The target is toxin HicA from Bacillota.

Target sequence: MGRDEKLYEKIKNNPKSVTFEEIDRLLVNVAGFTKRNGSRASHFFYKHEKLKDINGFVNIPYAKPIKSIYIKKAIKAFEEVMGL

Starting nanobody, numbered sequentially along its chain: EVQLLESGGGEVQPGGSLRLSCAASGFTFGAYTMSWYRQAPGKQREWVSYITAKGSTEYAESVKGRFTISRDNAKNTLYLQMSSLRAEDTAVYYCAKASLRARDPRDPSGIDVWGQGTLVTVKP

This is the structural model for those sequences.
Amino acid sequence: MGRDEKLYEKIKNNPKSVTFEEIDRLLVNVAGFTKRNGSRASHFFYKHEKLKDINGFVNIPYAKPIKSIYIKKAIKAFEEVMGL
Amino acid sequence: EVQLLESGGGEVQPGGSLRLSCAASGFTFGAYTMSWYRQAPGKQREWVSYITAKGSTEYAESVKGRFTISRDNAKNTLYLQMSSLRAEDTAVYYCAKASLRARDPRDPSGIDVWGQGTLVTVKP
């Protein structure tokens, strides 16, 4: 199994133990989301043209660890963009 | 550990039918395009069919109308129903998992996990 697949499987199966660097790499490097700083400190917004909601975005706070609700939402968006 | 385990191979007469199964474990089965490939003695491994995560299917021209690929995501199982079998279908059949970034499921370079194979022999 390749590096990208191992990253996806790790995050999907362990959403309570995900670092910012891991989810950022999955969204940006694997799926091609574009990243912007949010108006809230330590929040980052991720957009992708393939999201069905044209105003939709993924919000990820910088935290150690990131609360799993953010990770689960990000994984759903990743899966949508990747056609999963 | 990612595993793909094929079963259902055997000997069959021309015109007969077989159903191959591939039990998958160690990954999110429903997330990936799955394929069947085959390799006849002395020949290169060739693509037979794929089914995407969304259920879209394609077939090599040599098997269209005779073979049907399917998946059961609840059971983590890929299937190949083979009908109207011919001598040229004799081969080891491989279950294959495409990588997340595979551009063309018909290209073996995009496959990141292979099964051990199951032998199908169509008697002359």

The structures and binding effects described here may be plausible, but all are computed, not measured.

## Gly30, Lys54 and Ser99

What does Gly30→Ser + Lys54→Arg + Ser99→Tyr do to the starting nanobody, our first reference? Gly30 has no stable contact, Lys54 rests against the target's Gly83, and Ser99 grazes its Glu5.

Predicted affinity is much higher, and this variant becomes the reference. Arg54 adds a hydrogen bond to the Gly83 backbone, Tyr99 lies against Glu5, and Ser30 stays free. The binder's Arg101 also gains contact with target Val30, and its Asp112 bonds to the backbone of target Gly2. The larger side chains probably close gaps, though no replacement can be credited alone.

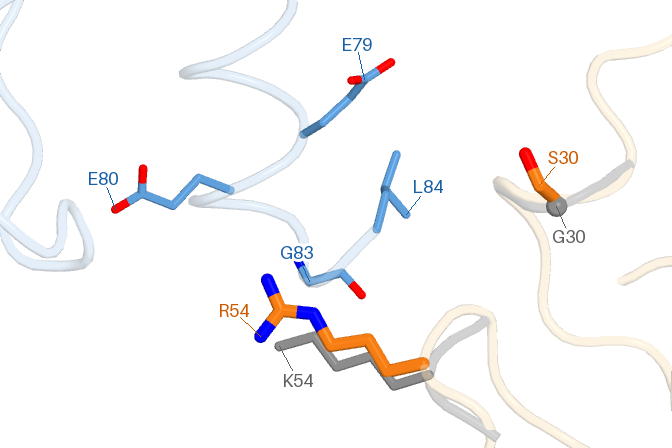
Lys54→Arg + Gly30→Ser, with old side chains in gray, new ones in orange, and target Glu79, Glu80, Gly83 and Leu84 in blue. Dashes in these pictures mark polar contacts in a single prediction; the text counts only contacts that most of the models share.

## Ala31

Does a hydroxyl matter in Ala31→Ser, where alanine sits against the target's Tyr8?

The replacement is predicted to be beneficial and is carried forward. Serine keeps the packing and hydrogen-bonds to Tyr8, so it seems to supply a polar partner with little added bulk.

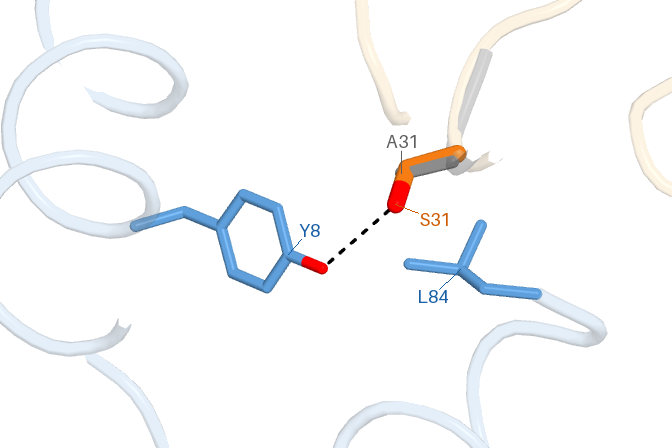
Ala31→Ser beside target Tyr8 and Leu84.

## Glu58

What about Glu58→Asp, which shortens a CDR2 side chain that has no lasting contact with HicA?

The predicted effect is neutral, and the reference stays. Aspartate keeps the charge and likewise finds no partner on the target.

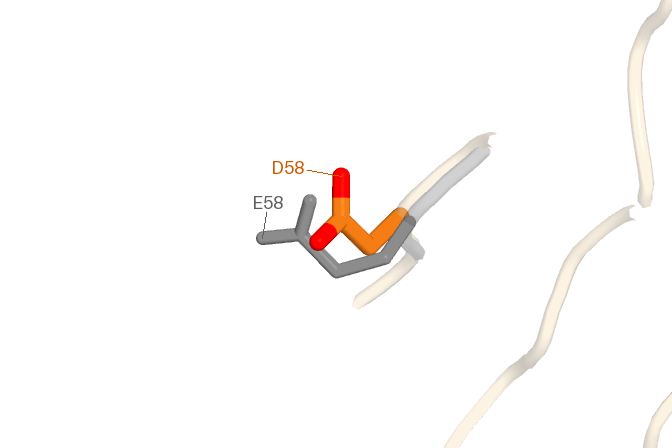
Glu58→Asp, with no target residue near enough to draw.

## Arg54, Leu100 and Arg101

How does Arg54→Asp + Leu100→Tyr + Arg101→Thr fare? Arg54 bonds to target Gly83. Leu100 nestles against target Glu5, Tyr8 and Leu84, its backbone bonded to Glu5, while Arg101 lies on target Val30 and Met82.

Predicted affinity is much lower, and the binder cannot be placed reliably. Tyrosine may crowd the leucine site, threonine lacks arginine's reach, and aspartate brings negative charge toward an acidic stretch of HicA.

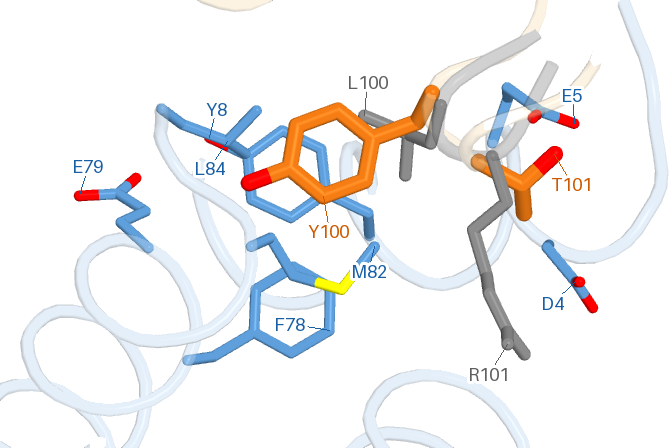
Leu100→Tyr + Arg101→Thr laid onto the earlier pose, near target Asp4, Glu5, Tyr8 and Met82.

## Leu100, Arg101 and Asp107

What happens with Leu100→Phe + Arg101→Ile + Asp107→Ser? Leu100 touches target Glu5, Tyr8 and Leu84, Arg101 covers Val30 and Met82, and Asp107 has no regular partner.

The set is predicted to be strongly deleterious. Phe100 keeps the backbone bond and meets target Asp4, Glu5, Tyr8, Phe78 and Met82, but leaves Leu84. Ile101 touches only Asp4. Broader packing at position 100 may not repay the loss of a long, positive side chain beside an acidic surface.

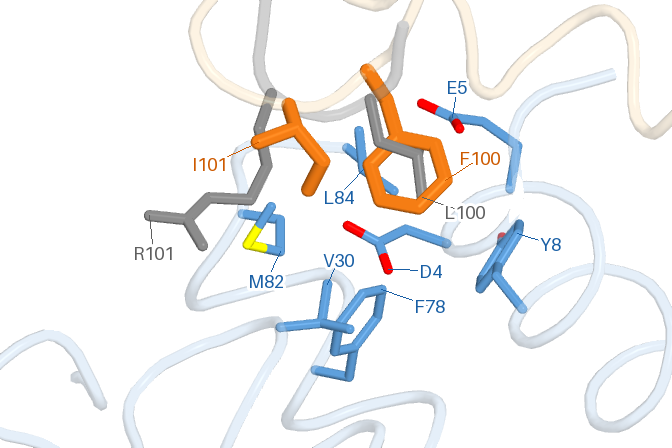
Leu100→Phe + Arg101→Ile among target Asp4, Glu5, Tyr8, Phe78 and Met82.

## Arg54, Lys97 and Asp112

What comes of rearranging charges with Arg54→Glu + Lys97→Glu + Asp112→Ser? Arg54 bonds to target Gly83, and Lys97 brushes target Met1 and Glu5. Asp112 touches Met1 and bonds to the Gly2 backbone, though it lies near the similarly charged Glu5.

Predicted affinity is far lower, with no dependable binding geometry. Turning two positive residues negative plausibly sets up repulsion from this acid-rich face.

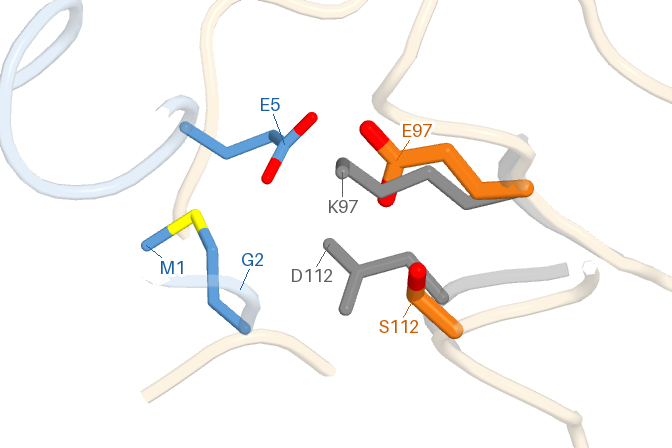
Asp112→Ser + Lys97→Glu superimposed on the earlier pose, with target Met1, Gly2 and Glu5.

## Ser31, Tyr99 and Asp112

Where does Ser31→Gly + Tyr99→Arg + Asp112→Ser lead? Ser31 bonds to target Tyr8, Tyr99 leans on target Glu5, and Asp112 engages the target's Met1 and Gly2.

This variant has lower predicted affinity. Gly31 bonds to Tyr8 through its backbone but gives up the packing, Arg99 only skims Glu5, and Ser112 disengages. The binder's Val2 and Arg54 lose their contacts too, apparently outweighing gains at its Thr28 and Tyr32.

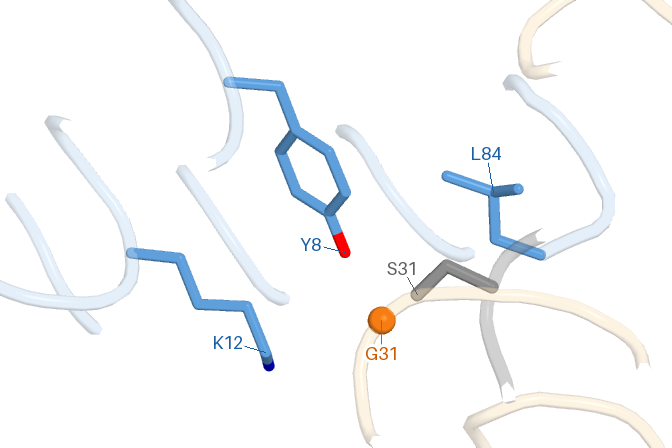
Ser31→Gly near target Tyr8, Lys12 and Leu84.

## Thr57, Glu58 and Ile111

Does Thr57→Ile + Glu58→Asp + Ile111→Val make a difference? None of the original residues touches HicA consistently.

Predicted affinity is higher, making this the new reference. The new residues also stay clear of the target, so direct contacts do not explain the gain. Glu58→Asp was neutral alone, which points to the other replacements or to the combination.

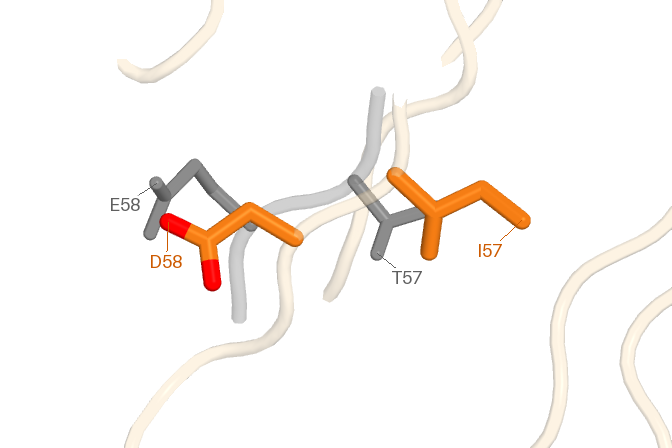
Thr57→Ile + Glu58→Asp, with no target residue close enough to show.

## Ser31, Tyr99 and Arg101

What is the effect of Ser31→Phe + Tyr99→Asn + Arg101→Ile? Ser31 bonds to target Tyr8 and Tyr99 covers target Glu5. In this reference, Arg101 forms a salt bridge with target Asp4 as well as touching Val30 and Met82.

The combination is predicted to be highly deleterious, and no trustworthy complex emerges. Phenylalanine may be too large beside Tyr8, and isoleucine cannot form the salt bridge.

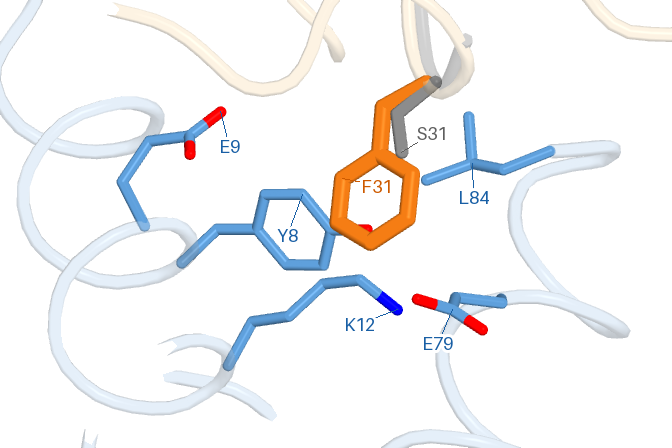
Ser31→Phe laid onto the earlier pose, near target Tyr8, Glu9, Lys12 and Leu84.

## Tyr99, Leu100 and Arg101

How does CDR3 respond to Tyr99→Leu + Leu100→Arg + Arg101→Asn? Tyr99 meets target Glu5, Leu100 sits among Glu5, Tyr8, Phe78 and Leu84, and Arg101 pairs with Asp4.

Predicted affinity is much lower, and the binder's position becomes uncertain. Likely costs are placing a charge in a largely hydrophobic site and removing the one that complements Asp4.

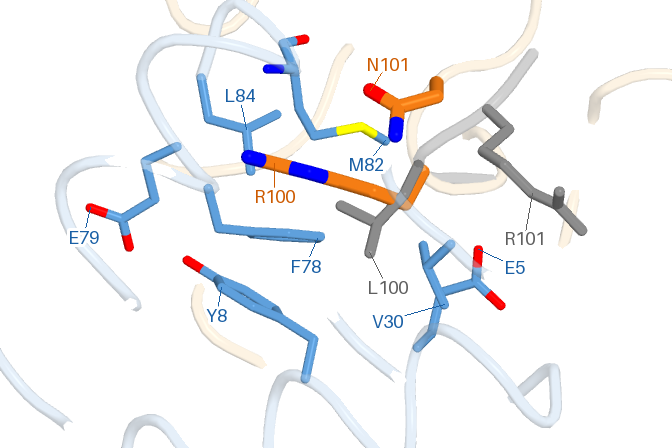
Leu100→Arg + Arg101→Asn overlaid on the earlier pose, with target Glu5, Tyr8, Val30, Phe78 and Met82.

## Gly26, Phe27 and Arg101

What follows from Gly26→Met + Phe27→His + Arg101→Tyr? Gly26 and Phe27 graze target Met1, Phe27 also brushes Glu9, and Arg101 spans target Asp4, Val30 and Met82.

The result is a far lower predicted affinity, without a reliable pose. Tyrosine offers packing surface but no positive charge, which may matter here, and the other replacements could reshape CDR1.

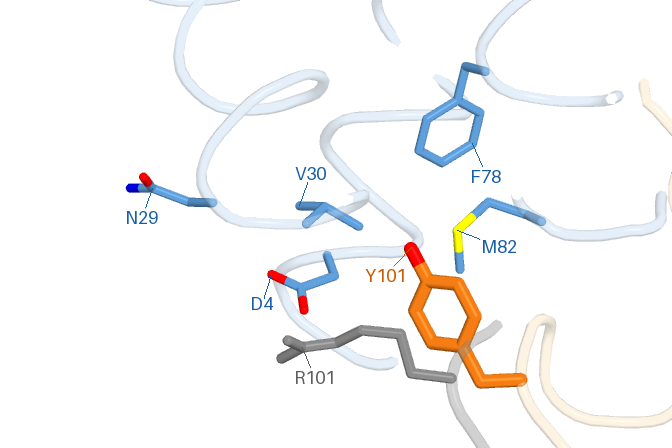
Arg101→Tyr with target Asp4, Asn29, Val30, Phe78 and Met82.

## Arg54, Leu100 and Arg101 revisited

What does Arg54→Tyr + Leu100→Pro + Arg101→Ile bring? Arg54 rests on target Gly83, Leu100 combines packing with a backbone bond to target Glu5, and Arg101 pairs with target Asp4.

These replacements are predicted to be strongly deleterious, leaving no convincing arrangement to inspect. Proline restricts the backbone and lacks an amide hydrogen, so it could disrupt the Glu5 bond while isoleucine removes the salt bridge.

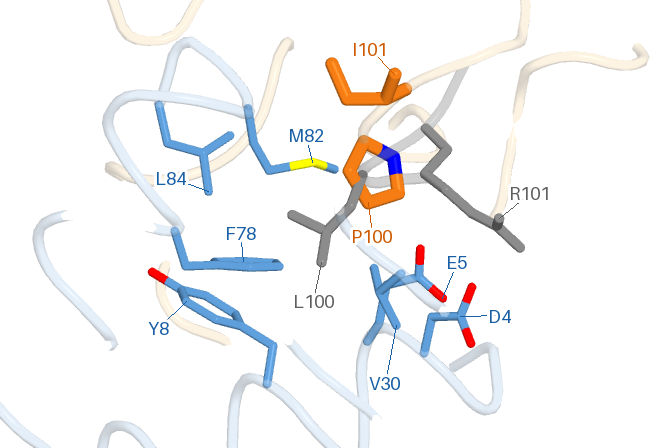
Arg101→Ile + Leu100→Pro placed on the earlier pose, near target Asp4, Glu5, Tyr8 and Val30.

## Thr28

How does a ring fare in Thr28→His? Threonine hydrogen-bonds to target Glu9 through both backbone and side chain, and touches target Lys12.

Predicted affinity is essentially unchanged, so the reference keeps threonine. Histidine preserves those interactions, packs against Glu9 and adds a bond to target Asn13. The extra contact may merely offset the cost of taking polar groups out of water.

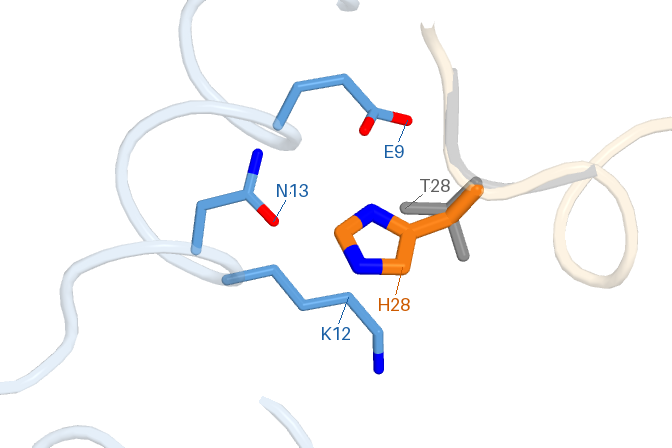
Thr28→His beside target Glu9, Lys12 and Asn13.

## Phe27, Ser31 and Arg54

What about Phe27→Ile + Ser31→Val + Arg54→Gly? Phe27 lightly touches target Met1 and Glu9, Ser31 bonds to target Tyr8, and Arg54 lies against target Gly83.

Predicted affinity is lower. Ile27 keeps the same faint contacts, Val31 touches Tyr8 and target Leu84 without a hydrogen bond, and Gly54 loses Gly83. The binder's Ala53 also parts from Leu84, and its Leu100 from target Phe78. The missing hydroxyl and looser packing probably both contribute.

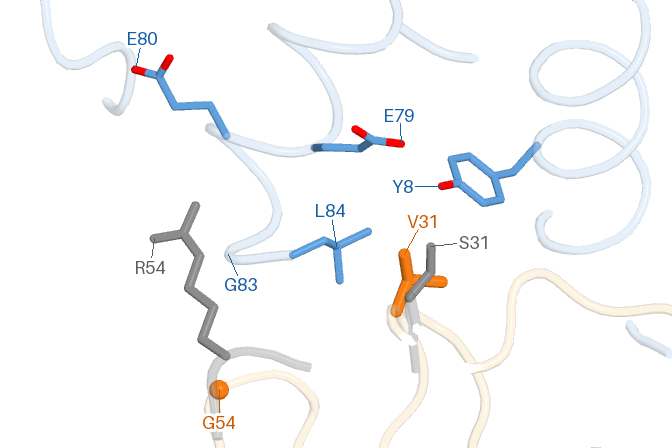
Ser31→Val + Arg54→Gly with target Tyr8, Glu79, Glu80, Gly83 and Leu84.

## Thr28 revisited

What does a positive charge do in Thr28→Arg, where threonine contacts both the target's acidic Glu9 and its basic Lys12?

This single replacement is predicted to be strongly deleterious. Arginine packs against both residues and keeps the backbone bond to Glu9, but the side-chain bond disappears and its charge lands near Lys12. Repulsion and the lost bond are the likely causes, since the tolerated histidine shows neither.

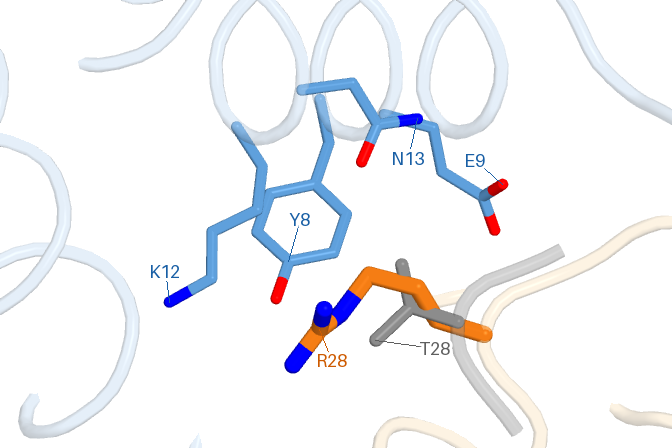
Thr28→Arg near target Tyr8, Glu9, Lys12 and Asn13.

## Ala98, Tyr99 and Arg101

How does Ala98→Pro + Tyr99→Ser + Arg101→Gly compare? Ala98 has no persistent contact, Tyr99 rests on target Glu5, and Arg101 reaches target Asp4, Val30 and Met82.

Predicted affinity is much lower, and the binding mode is unresolved. Trimming two contacting side chains probably removes useful surface, while proline and glycine may alter the loop's shape.

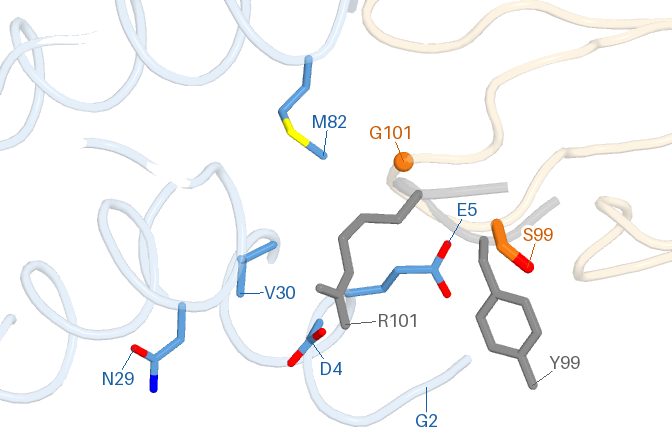
Arg101→Gly + Tyr99→Ser with target Asp4, Glu5, Val30 and Met82.

## Gly26, Phe27 and Tyr99

What results from Gly26→Ile + Phe27→His + Tyr99→Asp? Gly26 skims target Met1, Phe27 skims Met1 and Glu9, and Tyr99 lies on target Glu5.

The variant's predicted affinity is far lower. Ile26 makes only glancing contact, His27 meets target Asn13, and Asp99 puts a negative charge beside Glu5. Elsewhere on the binder, Thr28 trades its backbone bond to Glu9 for packing, Leu100 loses target Phe78, and Arg101 loses target Val30. Repulsion and these losses seem to outweigh a new salt bridge from binder Lys97 to Glu5.

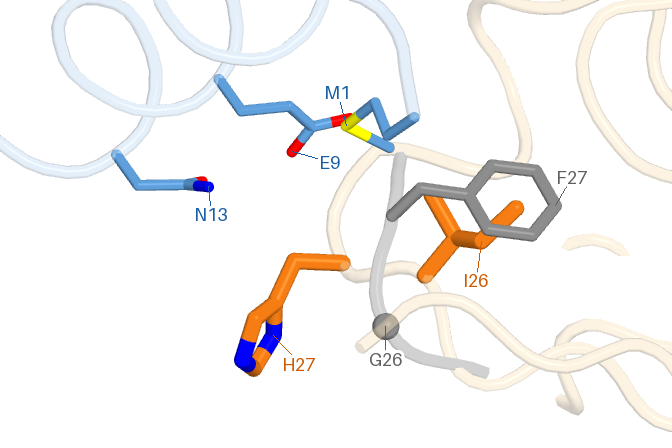
Phe27→His + Gly26→Ile near target Met1, Glu9 and Asn13.

## What HicA wants from a binder

The best design carries Gly30→Ser + Ala31→Ser + Lys54→Arg + Thr57→Ile + Glu58→Asp + Ser99→Tyr + Ile111→Val. Its predicted affinity is much higher than the starting nanobody's, and its interface is modelled with confidence.

Final sequence: EVQLLESGGGEVQPGGSLRLSCAASGFTFSSYTMSWYRQAPGKQREWVSYITARGSIDYAESVKGRFTISRDNAKNTLYLQMSSLRAEDTAVYYCAKAYLRARDPRDPSGVDVWGQGTLVTVKP

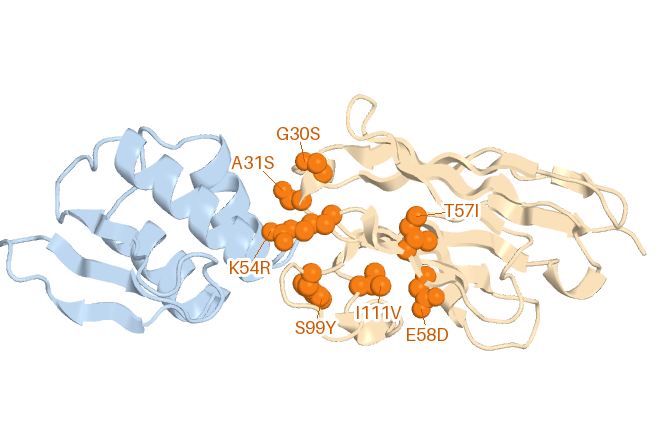
The whole final complex, with the target in pale blue, the binder in pale orange, and side chains that differ from the start as orange spheres.

In CDR3, the predictions favor an aromatic Tyr99 against target Glu5, a medium-sized hydrophobic Leu100 among target Tyr8, Phe78 and Leu84, and a long, positive Arg101 reaching target Asp4, Val30 and Met82. Every variant lacking Arg101 has much lower predicted affinity, although none of these three positions is tested alone.

In CDR1, they favor threonine or histidine at position 28 to hydrogen-bond with target Glu9, and a small hydroxyl-bearing Ser31 for target Tyr8. At the edges, they support keeping Arg54 against target Gly83 and Asp112 against target Met1 and Gly2, on evidence from combined replacements only.

The predictions argue against arginine at position 28 and, less directly, against acidic residues at 54, 97 or 99 and bulk at 31. Extra contacts alone do not ensure higher predicted affinity: each side chain also needs to suit the charge and space around it.